Engineer: An aspartate on a loop between a strand and a helix marks the site our nanobody faces on its target, a PqqD family protein from Paenibacillus.

The target sequence is: MKNKINKHLIVYEEDEEIILLNLVDNKFFALDFISSIFWKQINLEKENKEIVDYISKQFEVTKEQVQKDLEIFLRDLKKSGVIITE

The starting nanobody is: QVQLQESGGGLVQPGGSLRLSCAASGDFDSSFVVGWYRQAPGHQRELVAVKRPGWPPTYTESVKGRFTISRDNARKMVYLQMNSLKPEDTAVYYCNAHPGGSGVIDIDKDLYWGQGTQVTVSS

Folding the sequences together gives this model.
Amino acid sequence: MKNKINKHLIVYEEDEEIILLNLVDNKFFALDFISSIFWKQINLEKENKEIVDYISKQFEVTKEQVQKDLEIFLRDLKKSGVIITE
Amino acid sequence: QVQLQESGGGLVQPGGSLRLSCAASGDFDSSFVVGWYRQAPGHQRELVAVKRPGWPPTYTESVKGRFTISRDNARKMVYLQMNSLKPEDTAVYYCNAHPGGSGVIDIDKDLYWGQGTQVTVSS
Repeated sequence: MKNKINKHLIVYEEDEEIILLNLVDNKFFALDFISSIFWKQINLEKENKEIVDYISKQFEVTKEQVQKDLEIFLRDLKKSGVIITE
Repeated sequence: QVQLQESGGGLVQPGGSLRLSCAASGDFDSSFVVGWYRQAPGHQRELVAVKRPGWPPTYTESVKGRFTISRDNARKMVYLQMNSLKPEDTAVYYCNAHPGGSGVIDIDKDLYWGQGTQVTVSS
């Protein structure tokens, strides 16, 4: 499954925080530390499996836990209109 | 609704220790992601430690081995044990929290910060 970022999004990065503004509904979201790392991997257009492997190794978390958290993150980004699934 | 209040800051000599506490009230529970951030004058706020349920704690490199985040869910407390303190640790320390299950946070509804507690390490 490949995720594509909505072109109607403004991204602010300040003070190690990422703030997203969705221009369709003018909603602001913040990404926490771990989700900011997920976000950066998605912006590199990596496949979900590749993201899970990288983060599992970097943070010493099981692939199962990372997969679960990434799926929830992507679901919430999709619900907020930040990403679309091809 | 959640409110967070830090305590335990103060003046300490280099090499000393402090334990910061963050008392949570309201709808705070064990699913929340909790963290500690700090901001020194003239610097951006930076992550110190974060604890996400199901993950080991994450620390910024400059505090690894010296600081420990922990929590007491029954008492709704989050702690930061700070050992081997250095002058560069001088900052206002903030705890924060947001509900678990996602790291996409509606800023107006789900992101909570304390008011901060000053830590000063005199050289």

How do they meet?

Analyst: That aspartate is the target's Asp32. The binder's CDR2 lies against the neighbouring helices, while CDR3 follows the strand around target Ala30. Numbering is sequential along each chain, with no antibody scheme. All structures and binding effects here are computed estimates that only experiments could confirm.

Engineer: What happens with R52H+T58F+L111R?

Analyst: In CDR2, Arg52 forms salt bridges with target Asp32 and Asp69 and touches Ile34, while Thr58 rests on target Phe33. CDR3's Leu111 has no steady partner. The trio is predicted to improve binding and is kept. His52 hydrogen-bonds to Asp32, Phe58 stays on Phe33, and Arg111 pairs with target Glu17. The new charge pair or larger ring may help, but neither is isolated.

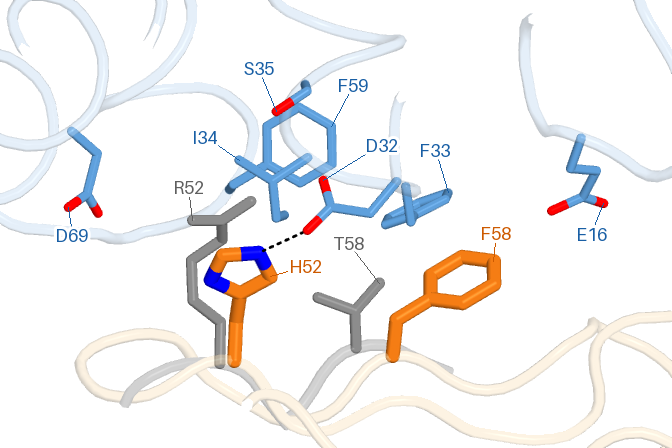
R52H+T58F near target Asp32, Phe33 and Asp69, with old side chains gray, new ones orange and target residues blue. Throughout, dashed lines are the polar contacts of just the one model drawn; the discussion ignores those that don't recur across predictions.

Engineer: And V50L+G103L on top of that?

Analyst: CDR2's Val50 touches target Phe33, and CDR3's Gly103 makes backbone hydrogen bonds to target Asp32 and Ser35. This ranks higher and becomes the best design so far. Leu50 covers Asp32 and Phe33. Leu103 lies against target Asp69, Ile72 and Phe73, its backbone bonding to Ser35 and Asp76. Together the leucines probably fill space the smaller residues leave open.

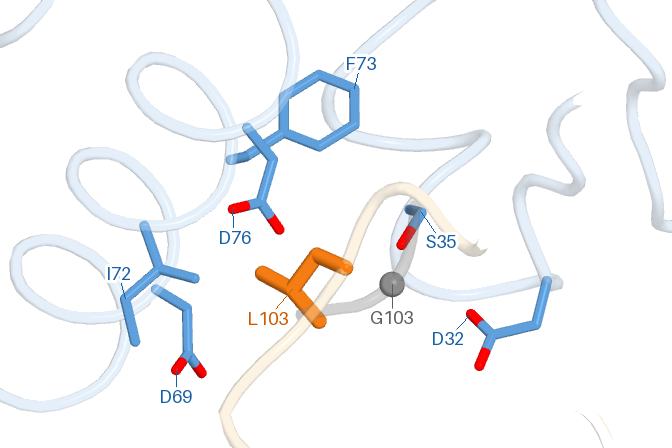
G103L beside target Ser35, Ile72, Phe73 and Asp76.

Engineer: How does G54L+W55N+H98K fare?

Analyst: Binder Gly54 grazes target Val61 and Gln65. CDR2's Trp55 nestles among target Ile34, Phe38, Ile55, Phe59 and Val61 and hydrogen-bonds to Asp69, while CDR3's His98 bonds to target Asp32. The variant ranks far lower and is dropped. No reliable pose emerges, so blaming an emptied hydrophobic pocket is only an inference.

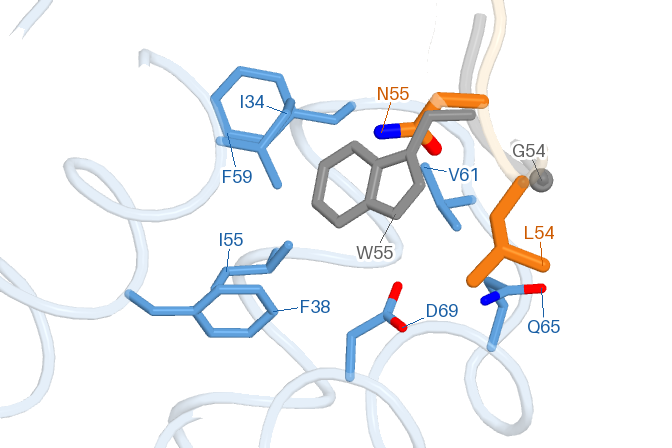
G54L+W55N laid onto the earlier design's pose, near target Phe38, Phe59 and Gln65.

Engineer: What about F58R+L103V+R111E?

Analyst: Phe58 lies on target Glu16 and Phe33, Leu103 on the helix bearing Ile72, and Arg111 meets target Glu17 and Ala30. These swaps are predicted to impair binding severely. Arg58 retains only Phe33, Val103 only Phe73, and Glu111 has no lasting contact. Lost packing and the broken salt bridge could both contribute, and none of the swaps is kept.

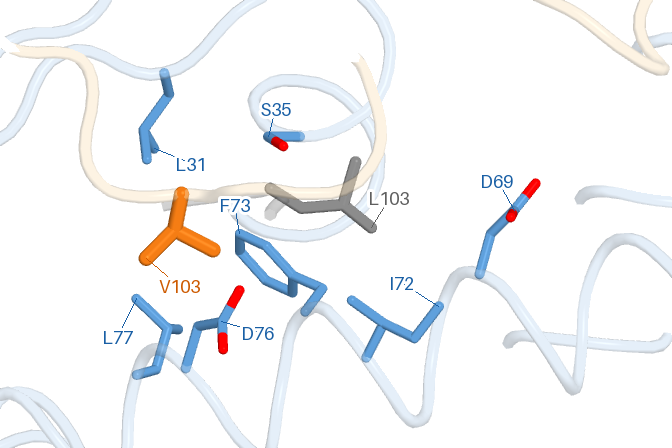
L103V with target Asp69, Ile72 and Phe73.

Engineer: What does W55E do by itself?

Analyst: It replaces the binder's tryptophan in the pocket around target Phe38 and Phe59. The design ranks lower, so Trp55 stays. Glu55 touches target Gln65 and sits near the like-charged Asp69. A small, charged side chain presumably cannot replace the broad nonpolar surface of the indole ring.

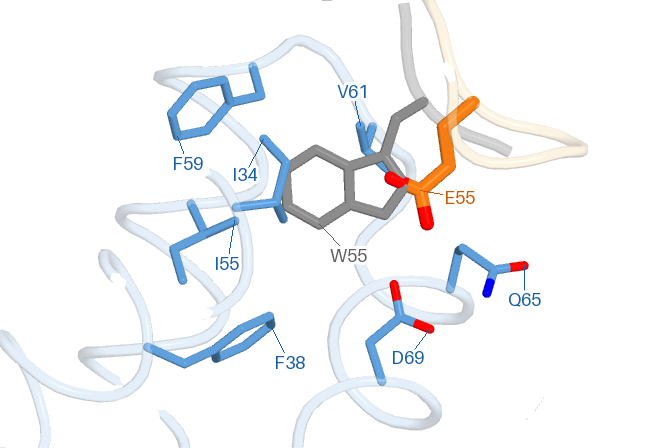
W55E among target Phe38, Phe59, Gln65 and Asp69.

Engineer: Where does G54L+L103Y+I107Y land?

Analyst: Gly54 skims target Val61 and Gln65, and Leu103 covers Asp69, Ile72 and Phe73. CDR3's Ile107 rests on the target's strand residues Ile19, Phe28, Phe29 and Ala30. The combination ranks lower and is set aside. Leu54 meets Gln65, and Tyr103 adds target Ile34 and a hydrogen bond to Asp69, but Tyr107 loses Phe29 and Ala30. A poorer fit on the strand may outweigh the additions.

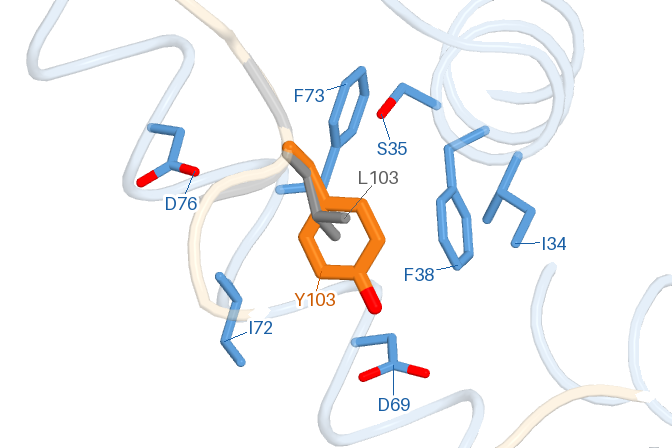
L103Y near target Ile34, Asp69 and Phe73.

Engineer: And K109F?

Analyst: Lys109, in CDR3, has no stable contact with the target. Predicted binding is essentially unchanged, and lysine stays. Phe109 finds no partner either, which suggests this position lies outside the working interface.

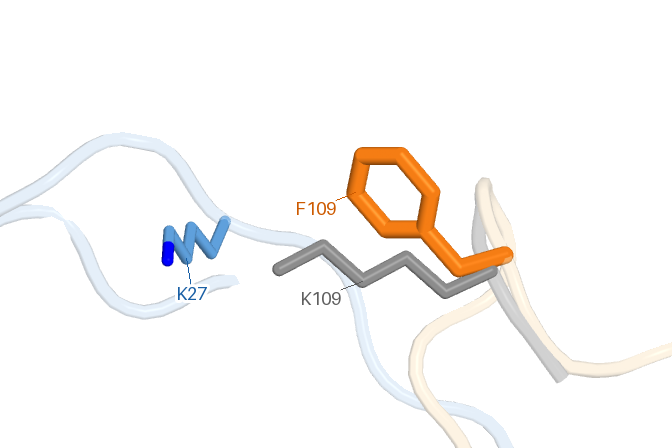
K109F with target Lys27.

Engineer: How about W55V+P56S?

Analyst: Binder Trp55 fills its pocket, while Pro56 brushes target Phe59, Glu60 and Val61. The pair ranks much lower and is discarded. Its placement is too uncertain to read contacts from. Valine is hydrophobic but probably too small for the pocket, and losing proline could also loosen the loop.

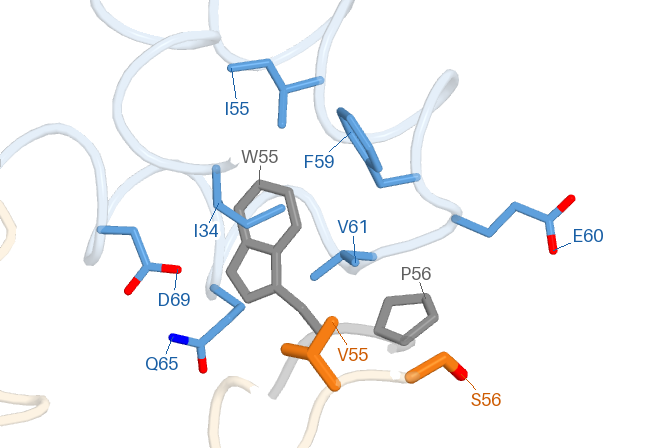
W55V+P56S by target Ile34, Phe59, Glu60 and Val61.

Engineer: What comes of L50N+P56A?

Analyst: Leu50 sits on target Asp32 and Phe33, and Pro56 lightly meets the stretch around target Glu60. This round is predicted to impair binding, so both remain. Asn50 hardly reaches its partners, and Ala56 has no steady one. Lost nonpolar packing is a plausible cause, though a more flexible loop might share the blame.

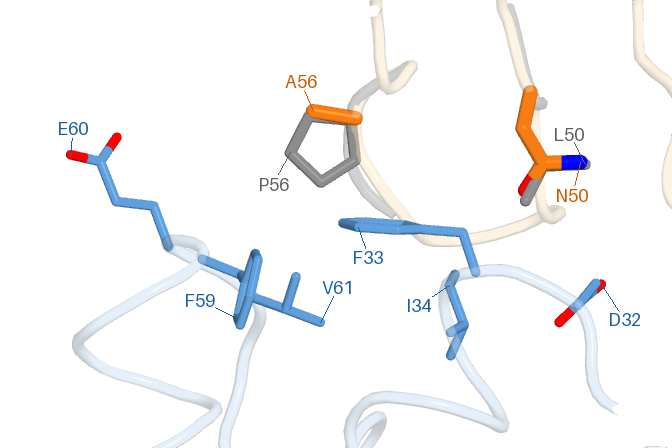
L50N+P56A with target Asp32, Phe33 and Glu60.

Engineer: What is the outcome for V33T?

Analyst: The binder's Val33, in CDR1, only just reaches target Asp32. The swap ranks higher and joins the best design so far. Thr33 is just as marginal a contact, although binder His52 gains a hydrogen bond to target Asp69. The effect may be indirect, since threonine's own contacts don't explain it.

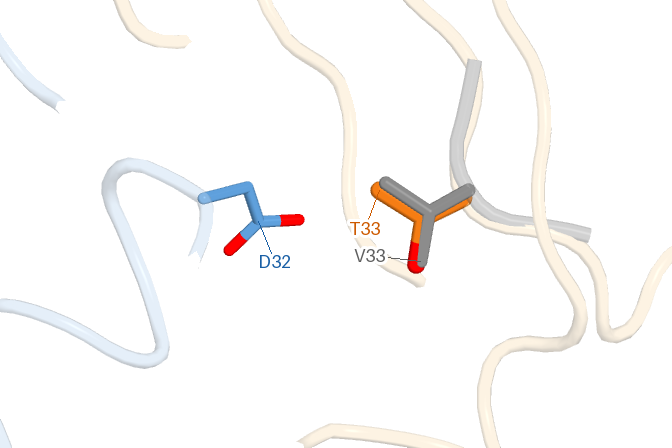
V33T beside target Asp32.

Engineer: And L50Y+F58L+L103F?

Analyst: Leu50 and Phe58 share target Phe33, touching Asp32 and Glu16 respectively, and Leu103 leans on the Ile72 helix. The set ranks lower and isn't adopted. Tyr50 adds a hydrogen bond to Asp32, both it and Phe103 reach target Ile34, and Leu58 trades Glu16 for target Phe59. These contacts offer no clear explanation, though the larger rings might shift how the binder sits.

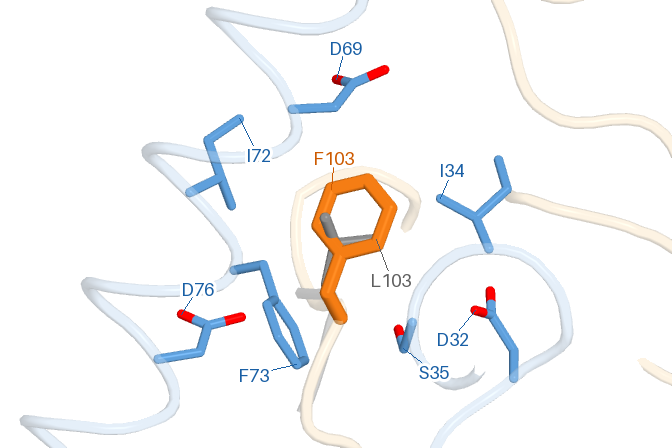
L103F among target Ile34, Asp69, Ile72 and Phe73.

Engineer: How does H98Y+L103R compare?

Analyst: His98 hydrogen-bonds to target Asp32, and Leu103 lies over Asp69, Ile72 and Phe73. Binding is predicted to be greatly impaired, so neither swap carries forward. Tyr98 still bonds to Asp32, but Arg103 keeps only a backbone bond to target Ser35. Lost helix packing is the likelier cause, and arginine forms no salt bridge despite the acids nearby.

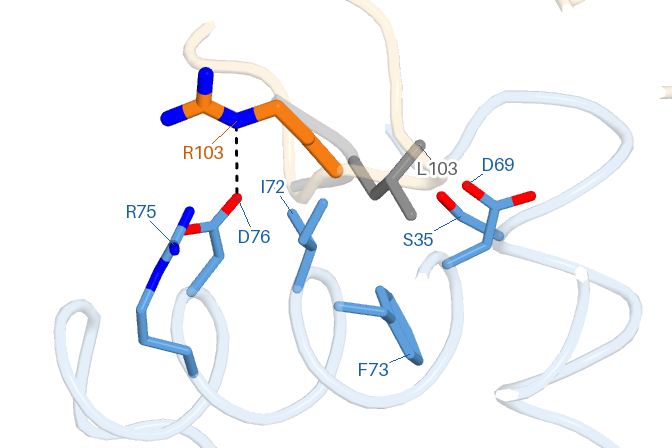
L103R near target Ser35, Asp69, Ile72 and Asp76.

Engineer: What about L103D alone?

Analyst: Leu103 combines that helix packing with backbone bonds to target Ser35 and Asp76. Aspartate ranks lower, and leucine stays. Asp103 preserves those bonds and touches Phe73, but loses Ile72 and brings its negative charge close to target Asp69. This isolates the position and suggests that its nonpolar side chain matters beyond the backbone bonds.

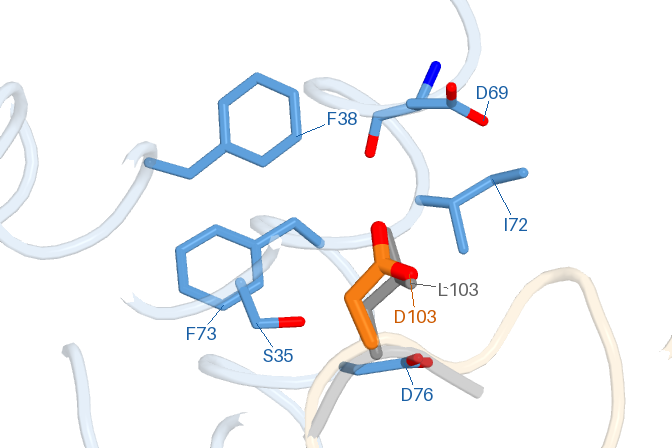
L103D with target Ser35, Asp69, Phe73 and Asp76.

Engineer: And W55T?

Analyst: Binder Trp55 occupies its usual pocket, here also touching target Ile37, and bonds to Asp69. This swap is predicted to impair binding sharply and is rejected. There is no trustworthy pose. With nothing else changed, the large ring looks like an anchor. Neutral threonine's steep fall also suggests that charge alone doesn't explain the glutamate result.

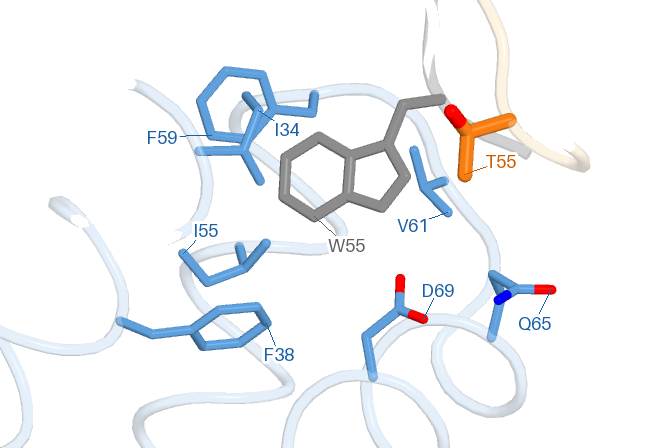
W55T by target Ile34, Phe38, Phe59 and Asp69.

Engineer: What happens with G54H+W55V+D106Y?

Analyst: Gly54 lies at the fringe by target Gln65, Trp55 is in the pocket, and CDR3's Asp106 rests on target Phe29. The result ranks far lower, leaving the best design so far in place. The complex can't be modelled with confidence. Removing tryptophan could suffice to explain that, so the other swaps can't be judged.

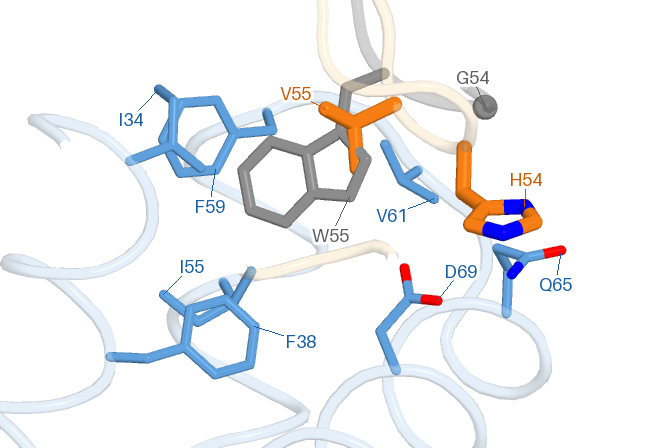
G54H+W55V near target Phe38, Val61 and Gln65.

Engineer: How does L50V+L103V turn out?

Analyst: Leu50 covers target Asp32 and Phe33, and Leu103 spans Asp69, Ile72 and Phe73. The double swap ranks much lower and is dropped. Val50 loses Asp32. Val103 keeps its backbone bonds and touches target Ser35, Phe73 and Asp76, but misses Asp69 and Ile72. Valine probably lacks the reach at one or both positions.

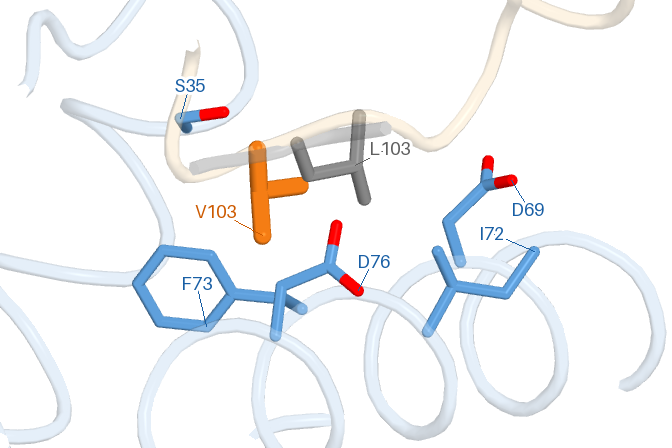
L103V beside target Ser35, Ile72, Phe73 and Asp76.

Engineer: What does G54N do?

Analyst: Gly54 makes only glancing contact with target Val61 and Gln65. The ranking is about level, so glycine remains. Asn54 settles against Gln65, while binder His52 loses its bond to target Asp69. The changes may offset each other, or both may matter little.

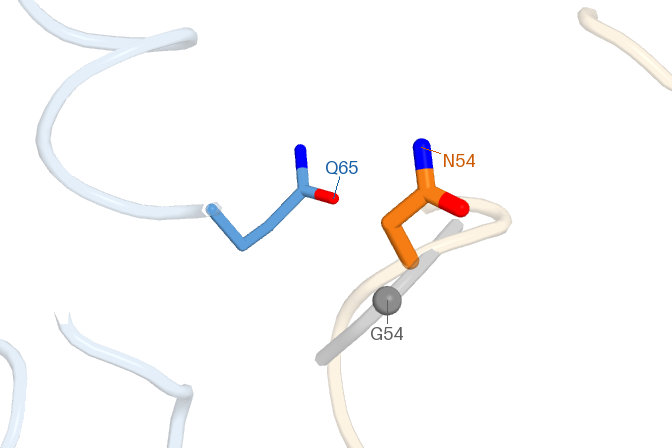
G54N with target Gln65.

Engineer: And H52R?

Analyst: His52 touches target Ile34 and hydrogen-bonds to Asp69. Restoring the starting arginine is predicted to improve binding, and it is kept. Arg52 holds on to Ile34 and forms a salt bridge with Asp69, where a full positive charge likely suits better. That hints that the first round's gain comes from its other swaps, though the surroundings have since changed.

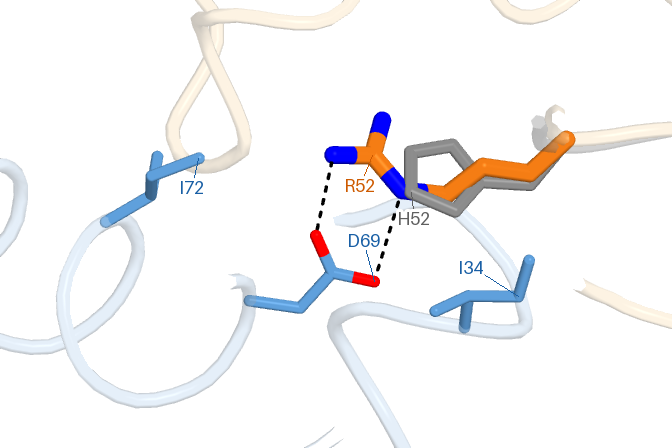
H52R near target Ile34, Asp69 and Ile72.

Engineer: What about F58Y?

Analyst: Phe58 lies against target Glu16 and Phe33. Predicted binding stays about the same, and phenylalanine is retained. Tyr58 keeps both contacts and adds a hydrogen bond to Glu16. That bond may merely replace one with water.

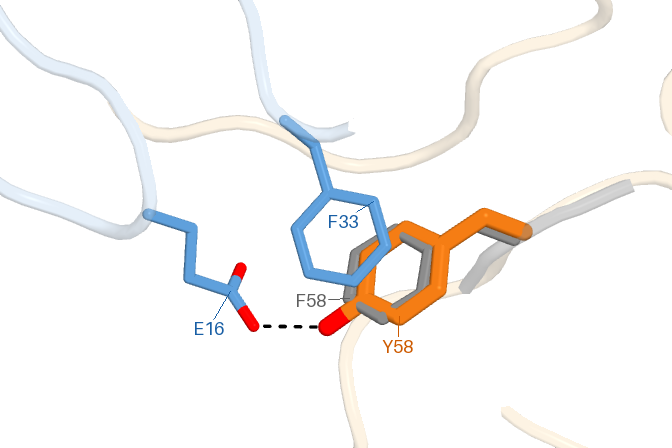
F58Y beside target Glu16 and Phe33.

Engineer: Which design is best overall?

Analyst: The one carrying V33T+V50L+T58F+G103L+L111R, with Arg52 as at the start. It ranks far higher than the starting nanobody, and its interface is predicted with confidence.

Its sequence is: QVQLQESGGGLVQPGGSLRLSCAASGDFDSSFTVGWYRQAPGHQRELVALKRPGWPPFYTESVKGRFTISRDNARKMVYLQMNSLKPEDTAVYYCNAHPGGSLVIDIDKDRYWGQGTQVTVSS

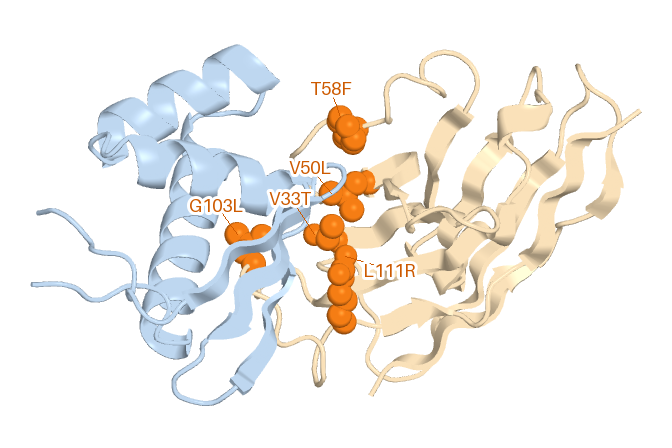
The whole final complex, with the target pale blue, the binder pale orange and side chains that differ from the start as orange spheres.

Engineer: So what does this target want from a binder?

Analyst: The predictions favor well-fitted hydrophobic side chains, bordered by partners for the target's acids. The clearest preference is binder Trp55 in the pocket around target Phe38 and Phe59. Leucine is favored at binder position 103, against target Ile72 and Phe73. Over target Phe33, the preferred designs have Leu50 and an aromatic ring at 58, though the evidence for both comes mostly from combined swaps. Binder Val104 and Ile107 supply further nonpolar packing, while the backbones of Ile105 and Ile107 pair with the target's strand.

Among polar contacts, the predictions favor Arg52 facing target Asp69 and, less directly, Arg111 facing Glu17 and His98 facing Asp32. Binder Thr33 is favored for unclear reasons. They argue against shrinking Trp55 or putting an acid at 103, and designs with valine, arginine or an aromatic ring at 103 also rank lower, always alongside other swaps. Extra polar contacts at the rim, as from binder Asn54 or Tyr58, bring no predicted gain.